# Reshaping a minibinder for an apricot TF-B3 protein

The target was a TF-B3 domain-containing protein from Prunus armeniaca.

Target sequence: MAEIPQYMLTRLSDLKIEPQQIVHNVAEITFSQNDMTTDNLHLQQQLGDNLCGIPTNKTRKVFFMGPNSLQTGEMYLMSVGNHGHVLTRGWNQIVSQEMFRAGEIVHMSAFRDRFDILWILMHYKYKMHL

Starting binder sequence: MTEEERRREAREDFEDAKMIFDYLEDLFEHSPGNPEIARRFREVADEFREMMEEFLRENPDHEEGHELFAKFLRLKAAA

Modelled complex:
Amino acid sequence: MAEIPQYMLTRLSDLKIEPQQIVHNVAEITFSQNDMTTDNLHLQQQLGDNLCGIPTNKTRKVFFMGPNSLQTGEMYLMSVGNHGHVLTRGWNQIVSQEMFRAGEIVHMSAFRDRFDILWILMHYKYKMHL
Amino acid sequence: MTEEERRREAREDFEDAKMIFDYLEDLFEHSPGNPEIARRFREVADEFREMMEEFLRENPDHEEGHELFAKFLRLKAAA
């Protein structure tokens, strides 16, 4: 089965977002304190390379869907030389909207939609049931 | 390549540069007391300098580009 939770697949379908190719589990991220206070999330270069190989020193608009909000988001993904990838210009708003906190662990998946726009999905490894 | 295509490419390159500079500013703001962030600032700054030198070599009359590079040099000097 896909690693993307069923509730996200349902939300994508409800929004009529049609993935062309899904790249599952491209990164596992443990949020630091700094990640929660800046407008930048630095991805290790090896993890970021699975996001469709953005040319060095280029940026790309991305859409976002997270685990805690029905609201989607927008950011930019940038590549800086050989120093990895950064999610920026919208990360602060995503942190607020999803109420992310330092120490949380998310899995990141990615896909391109039918307009060739990159989507970033962040989700928990498994849903907590109560 | 047409003149319109060259202007578009320069605009896109400059937008990318502005975004990377914003990241540099953020790294600078969070560098005090954090050796890892300070190191990352220096690494990204070296890359940014090379990128902007090339951009301005290809676009010598780009006023905003020169302004951004001057701003970068001041930021680097403050670090």

All structures and binding outcomes here were predicted by computer, and none was measured.

## The strand around target Met78 and the Lys58 loop

The first mutant combined Ile20 to Met, in the binder's first helix, with Glu43 to Lys, in its second. Its predicted affinity held steady. Ile20 had rested against target Asn57, whereas methionine reached target Met78, and Lys43 lay against target His83 as the glutamate had. Elsewhere, binder Asp16 lost a hydrogen bond to the backbone of target Thr59, and binder Arg40 its bond to target His42. The starting design remained the parent sequence, which only an improved mutant could replace.

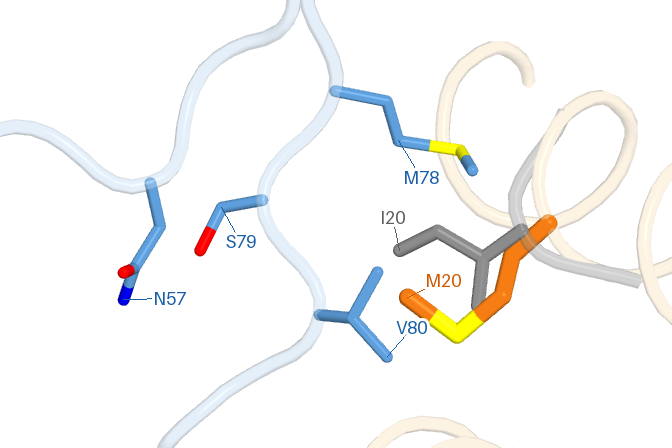
Ile20 to Met near target Asn57, Met78 and Val80, with the old side chain gray, the new one orange and target residues blue. Only one of the repeated predictions is pictured each time, with dashes for its possible hydrogen bonds; only those that persist from model to model count as bonds in the text.

Swapping Asp16 to Asn in the first helix and Arg40 to Leu in the second decreased predicted binding. Neutral Asn16 still hydrogen-bonded to target Thr59, but gave up the bond to its backbone and the salt bridge with target Lys58. Leu40 touched target His42 without being able to hydrogen-bond to it. Either loss could have been responsible.

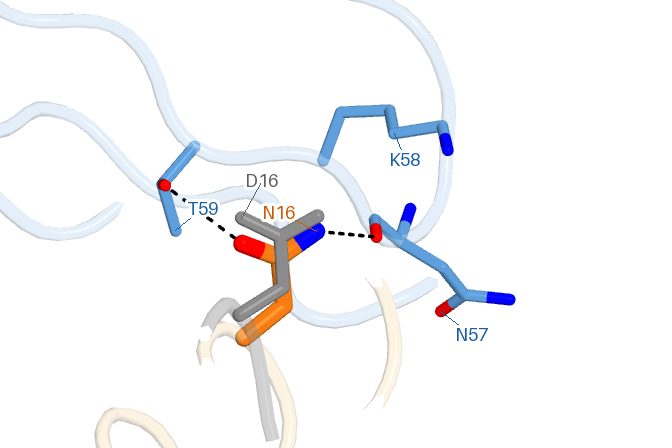
Asp16 to Asn beside target Lys58 and Thr59.

With Asp13 to Asn alone, the modelled interaction was essentially unaffected, so the parent sequence stayed. This first-helix residue traded a salt bridge with target Lys58 for a hydrogen bond. Its charge seemed dispensable, perhaps because binder Asp16 also paired with that lysine.

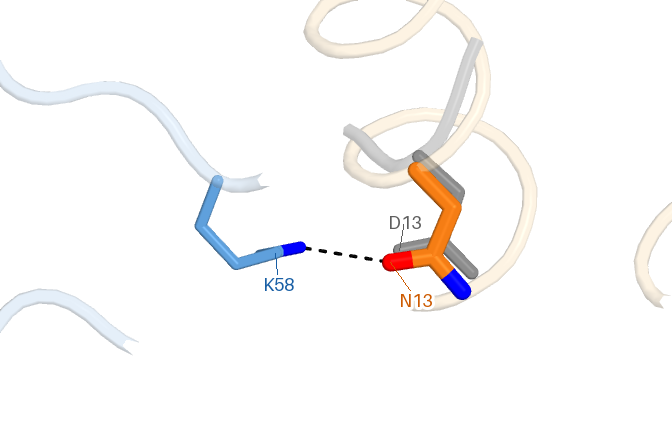
Asp13 to Asn beside target Lys58.

## Contacts along both binder helices

For the binder carrying Asp26 to His, predicted association was disfavored relative to the parent sequence. Late in the first helix, Asp26 had touched target Thr38 and hydrogen-bonded to target Asn40. Histidine kept only the Thr38 contact, while binder His30 lost touch with that threonine and binder Arg40 lost its bond to target His42. The ring probably fitted this polar spot less well than a short carboxylate.

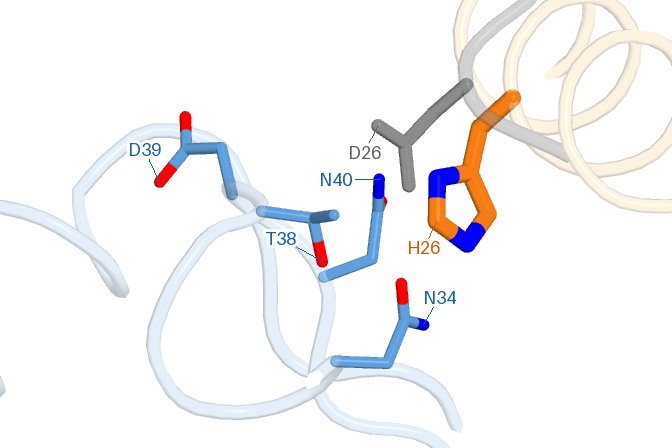
Asp26 to His near target Thr38 and Asn40.

Ile20 to Ala together with Glu43 to Ile strongly disfavored binding in the prediction. The original residues had touched target Asn57 and His83, respectively, but the mutant could not be placed reliably on the target. Alanine removed nonpolar bulk and isoleucine replaced a flexible, charged side chain, yet there were no trustworthy contacts to show which mattered.

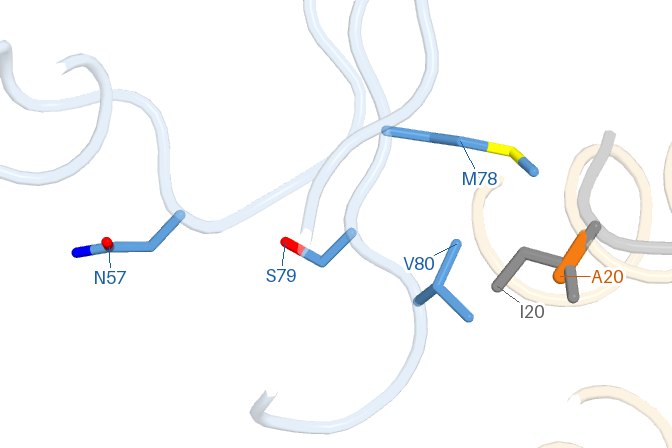
Ile20 to Ala near target Asn57 and Met78.

For the mutant with His30 to Ile and Glu47 to Lys, predicted affinity declined. Position 30, in the first helix, shifted from target Thr38 to target Asn34. In the second helix, Glu47 had hydrogen-bonded to target Asn57 and lain across Val80 and Gly81; lysine reached only Gly81. Losing Val80 may have contributed, although the swaps were not separated.

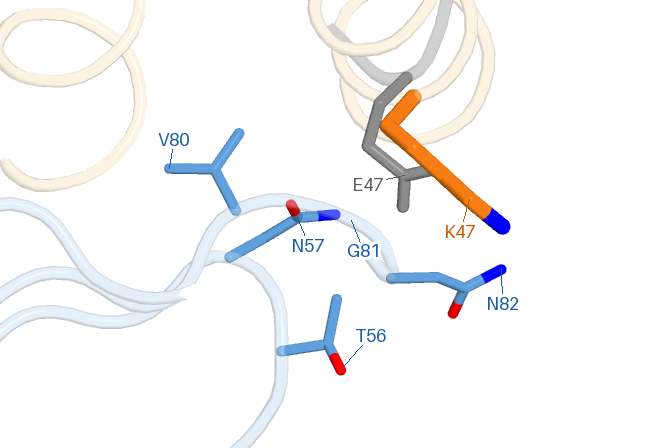
Glu47 to Lys near target Asn57, Val80 and Gly81.

Pairing Glu4 to Ala with Ile20 to Met increased predicted binding, and this mutant became the parent sequence. Position 4, early in the first helix, made no lasting target contact in either form. Met20 again left target Asn57 for Met78, a natural partner for a flexible, nonpolar side chain. That was a plausible source of the gain, but alanine also favors helices, and neither swap was tested alone.

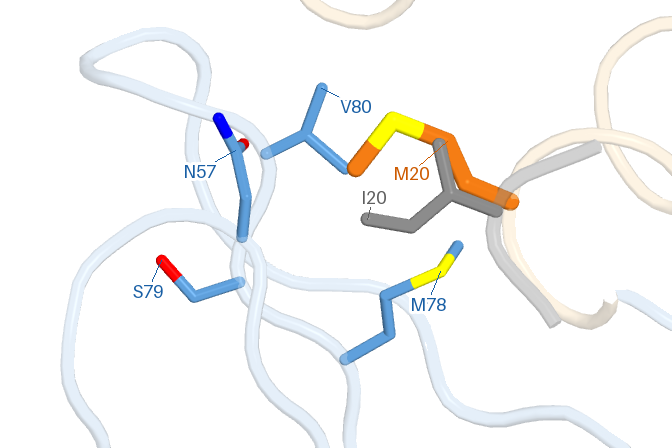
Ile20 to Met near target Asn57, Met78 and Val80.

## The second helix over target His42 and Val80

The modelled interaction suffered badly with Asp13 to Tyr and Glu47 to Ile. Tyr13 only grazed target Lys58, where aspartate had formed a salt bridge. Glu47 in this parent sequence touched target Val80, Gly81 and His83, while isoleucine met Val80 alone. Since Asn13 had been tolerated, losing the charge at position 13 seemed an incomplete explanation; losing any polar bond there, or the shape of either new residue, may have mattered.

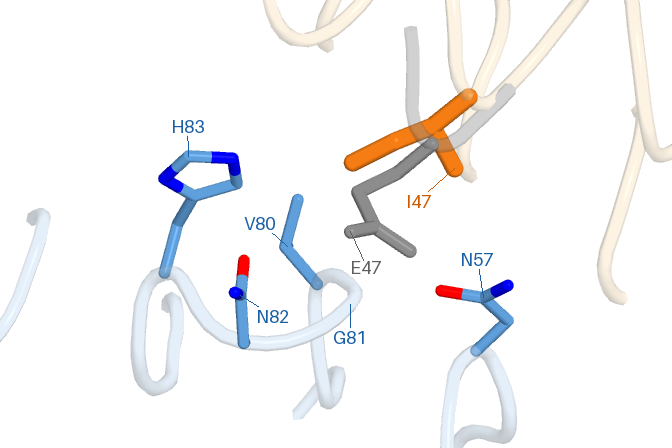
Glu47 to Ile near target Val80, Gly81 and His83.

For the binder with Ile37 to Val and Arg40 to Glu, both in the second helix, predicted association was heavily disfavored. Ile37 had touched target Asn34, and Arg40 had hydrogen-bonded to target His42 and the backbone of His83. No dependable arrangement emerged for the mutant. Reversing the charge and removing arginine's hydrogen-bond donors was the more drastic change, but its share of the damage was unknown.

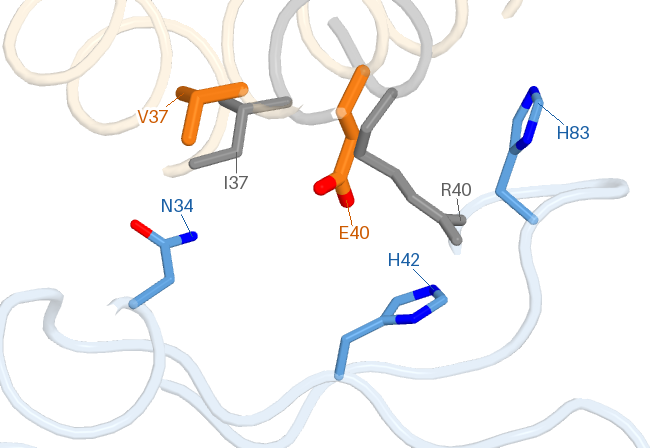
Arg40 to Glu and Ile37 to Val near target Asn34, His42 and His83.

Glu47 to His, on its own, favored binding in the model and was carried into the parent sequence. Histidine stayed against target Val80 but gave up the glutamate's contacts with Gly81 and His83. A flat, largely uncharged ring might suit the valine, but the contacts did not explain the gain.

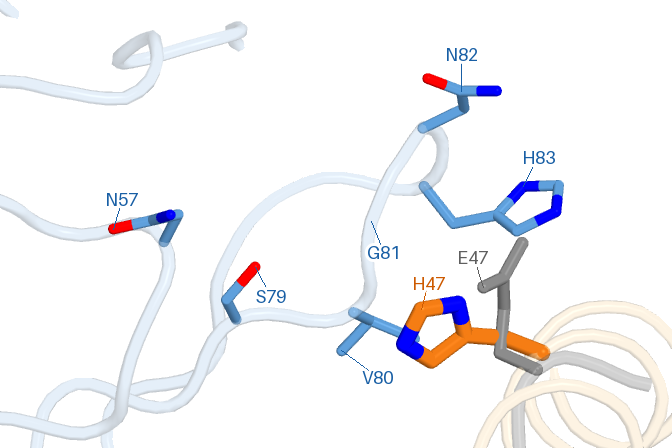
Glu47 to His near target Val80, Gly81 and His83.

With Asp16 to Pro and Glu43 to Arg, predicted affinity declined sharply. Proline touched target Thr59 without the aspartate's hydrogen bond, and Arg43 remained against target His83. Binder Asp13 also lost its salt bridge to target Lys58, and binder Met19 withdrew from target Met78 and Thr88. Proline lacks a backbone NH and may have distorted the first helix, unsettling these neighbors.

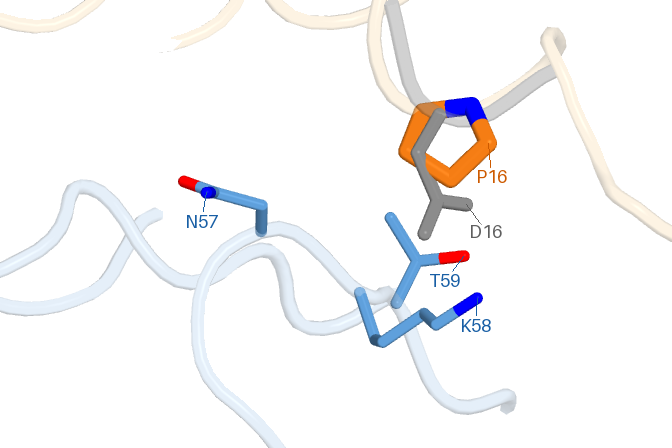
Asp16 to Pro beside target Lys58 and Thr59.

Glu43 to Arg by itself also decreased predicted binding, though less severely, which suggested that proline had added to the previous loss. Arginine still touched target His83, while binder Asp26 exchanged its hydrogen bond to target Thr38 for simple contact. Position 43 might prefer an acid, in which case Lys43 could have masked a benefit from Met20 in the first mutant.

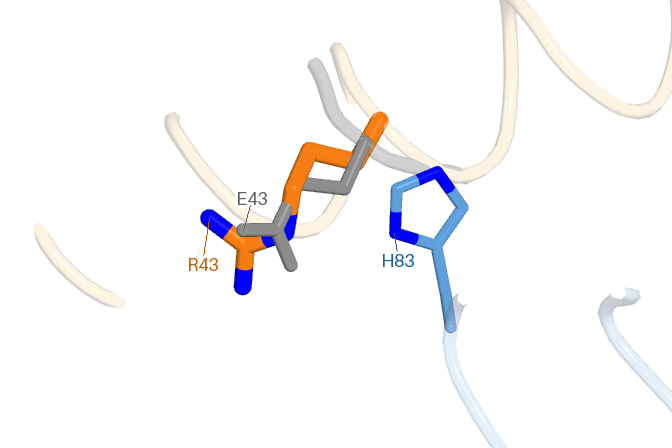
Glu43 to Arg beside target His83.

The predicted interaction suffered when Arg40 to Asn was made alone. Arginine had lain against target His42, but the shorter asparagine made no consistent target contact, and binder Asp26 again lost its bond to target Thr38. Alongside the leucine and glutamate mutants, this suggested a need for arginine's combination of reach and polar, positive tip.

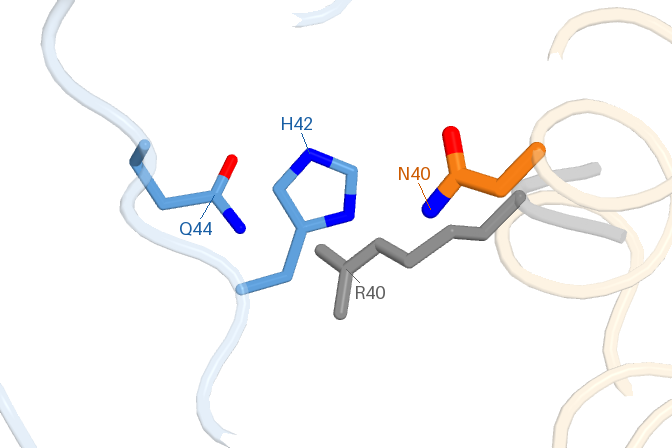
Arg40 to Asn near target His42 and Gln44.

## The first helix and its neighbors across the target strands

For the binder carrying Met19 to His and His30 to Lys, modelled association fell below that of the parent sequence. Met19, in the first helix, had nestled among target Thr59, Tyr76, Met78, Thr88 and Arg89. Histidine retained only Arg89, adding a hydrogen bond there, while binder Asp22 lost its salt bridge to that arginine. Lys30 bonded to target Asn34, where His30 had made no regular target contact. The new bonds apparently could not make up for the lost packing and salt bridge.

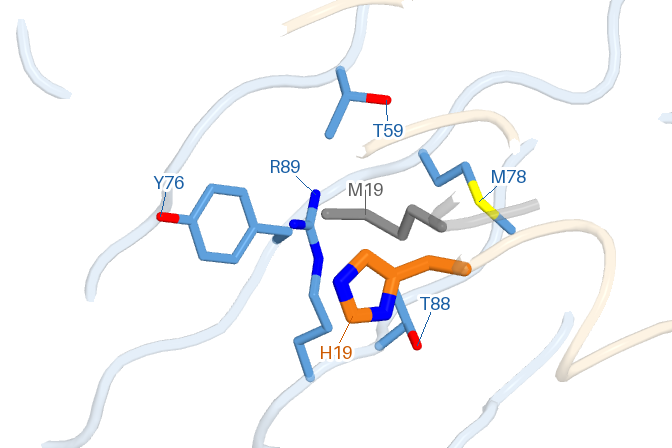
Met19 to His among target Thr59, Tyr76, Met78, Thr88 and Arg89.

The conservative swap Asp26 to Glu disfavored predicted binding. Glutamate kept the hydrogen bond to target Asn40 and gained one to the backbone of target Asp39, but merely touched Thr38, to which aspartate had bonded. Because the charge was unchanged and histidine had also fared worse, this site appeared to prefer a short side chain.

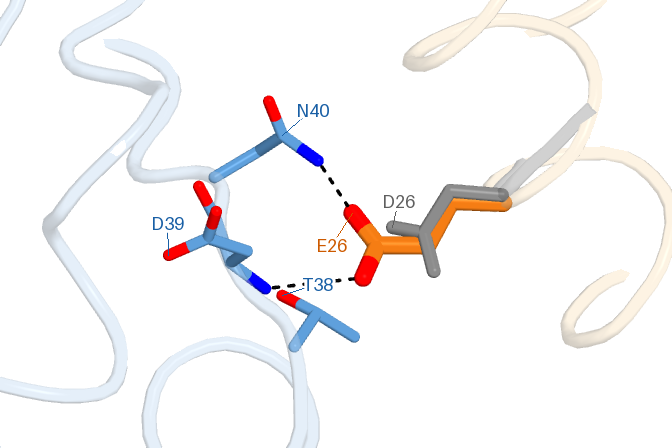
Asp26 to Glu near target Thr38, Asp39 and Asn40.

For Met20 to Phe with His47 to Gln, computed affinity dropped steeply. Phenylalanine touched target Val80 as well as Met78. Glutamine kept Val80, added Gly81 and hydrogen-bonded to the backbone of target Asn82. However, binder Tyr23 lost its packing against target His42, and binder Asp26 its bond to target Thr38. The added contacts may have come at the cost of shifting the first helix.

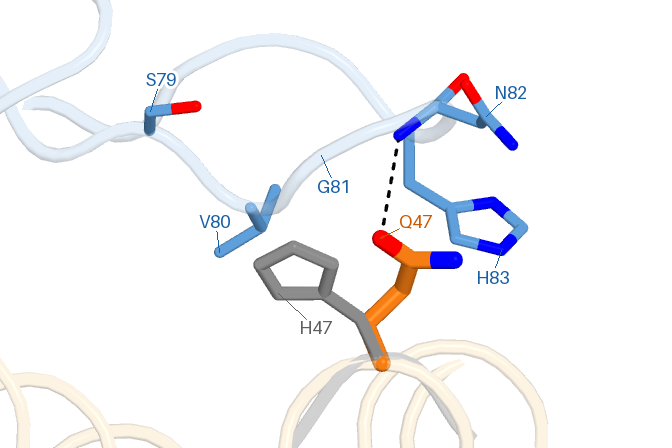
His47 to Gln near target Val80, Gly81 and Asn82.

Met20 to Glu with Glu43 to Pro brought a large decrease in predicted binding. The new residues still touched target Met78 and His83, respectively, so contacts alone revealed little, though binder Asp26 lost its bond to target Thr38. A carboxylate against methionine and a proline within the second helix were both plausible liabilities.

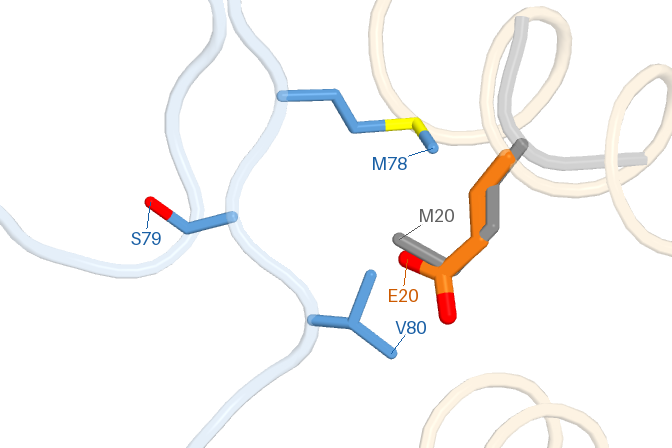
Met20 to Glu near target Met78 and Val80.

The modelled interaction suffered with Tyr23 to Leu and binder Asn34 to Thr. Tyr23, in the first helix, had spanned target Asn40, His42, Met78 and Val86 and hydrogen-bonded to His42. Leucine kept only Asn40 and Val86. Binder position 34, in the loop between the helices, went from no lasting contact to brushing the target's own Asn34. Losing tyrosine's ring and hydroxyl was the likelier cause, although that swap was not isolated.

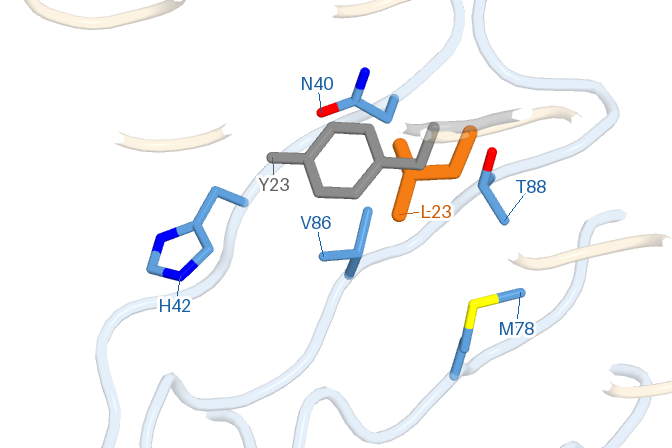
Tyr23 to Leu near target Asn40, His42, Met78 and Val86.

## What the target wanted from a binder

The best design carried Glu4 to Ala, Ile20 to Met and Glu47 to His. It was predicted to bind far better than the starting design, with a confidently modelled interface.

Final binder sequence: MTEAERRREAREDFEDAKMMFDYLEDLFEHSPGNPEIARRFREVADHFREMMEEFLRENPDHEEGHELFAKFLRLKAAA

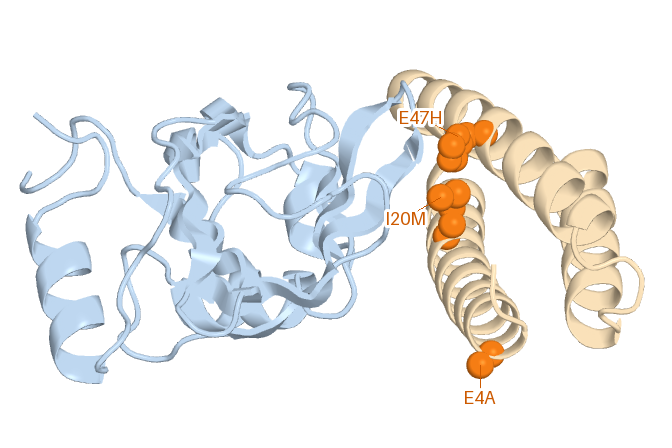
The final complex, with the target pale blue, the binder pale orange and side chains that differ from the start as orange spheres.

The predictions favored a largely nonpolar center, with binder Met19, Met20 and Tyr23 gathered around target Met78 and the tyrosine also bonding to target His42. Around it they favored polar partners: binder Asp16 for target Thr59, a short Asp26 for target Thr38 and Asn40, and aspartate or asparagine at position 13 for target Lys58. Binder Asp22 paired with target Arg89, though it was never varied.

On the second helix, the predictions favored a long Arg40 against target His42, Glu43 beside target His83, and His47 joining the unvaried Val44 on target Val80.

Predicted binding fell with larger residues at binder position 26, asparagine at 40 or arginine at 43. Combined swaps also argued, less directly, against helical prolines, against alanine, glutamate or phenylalanine at position 20, and against replacing Met19 or Tyr23. Overall, the predictions favored side chains that fitted without disturbing their neighbors over ones that simply added contacts.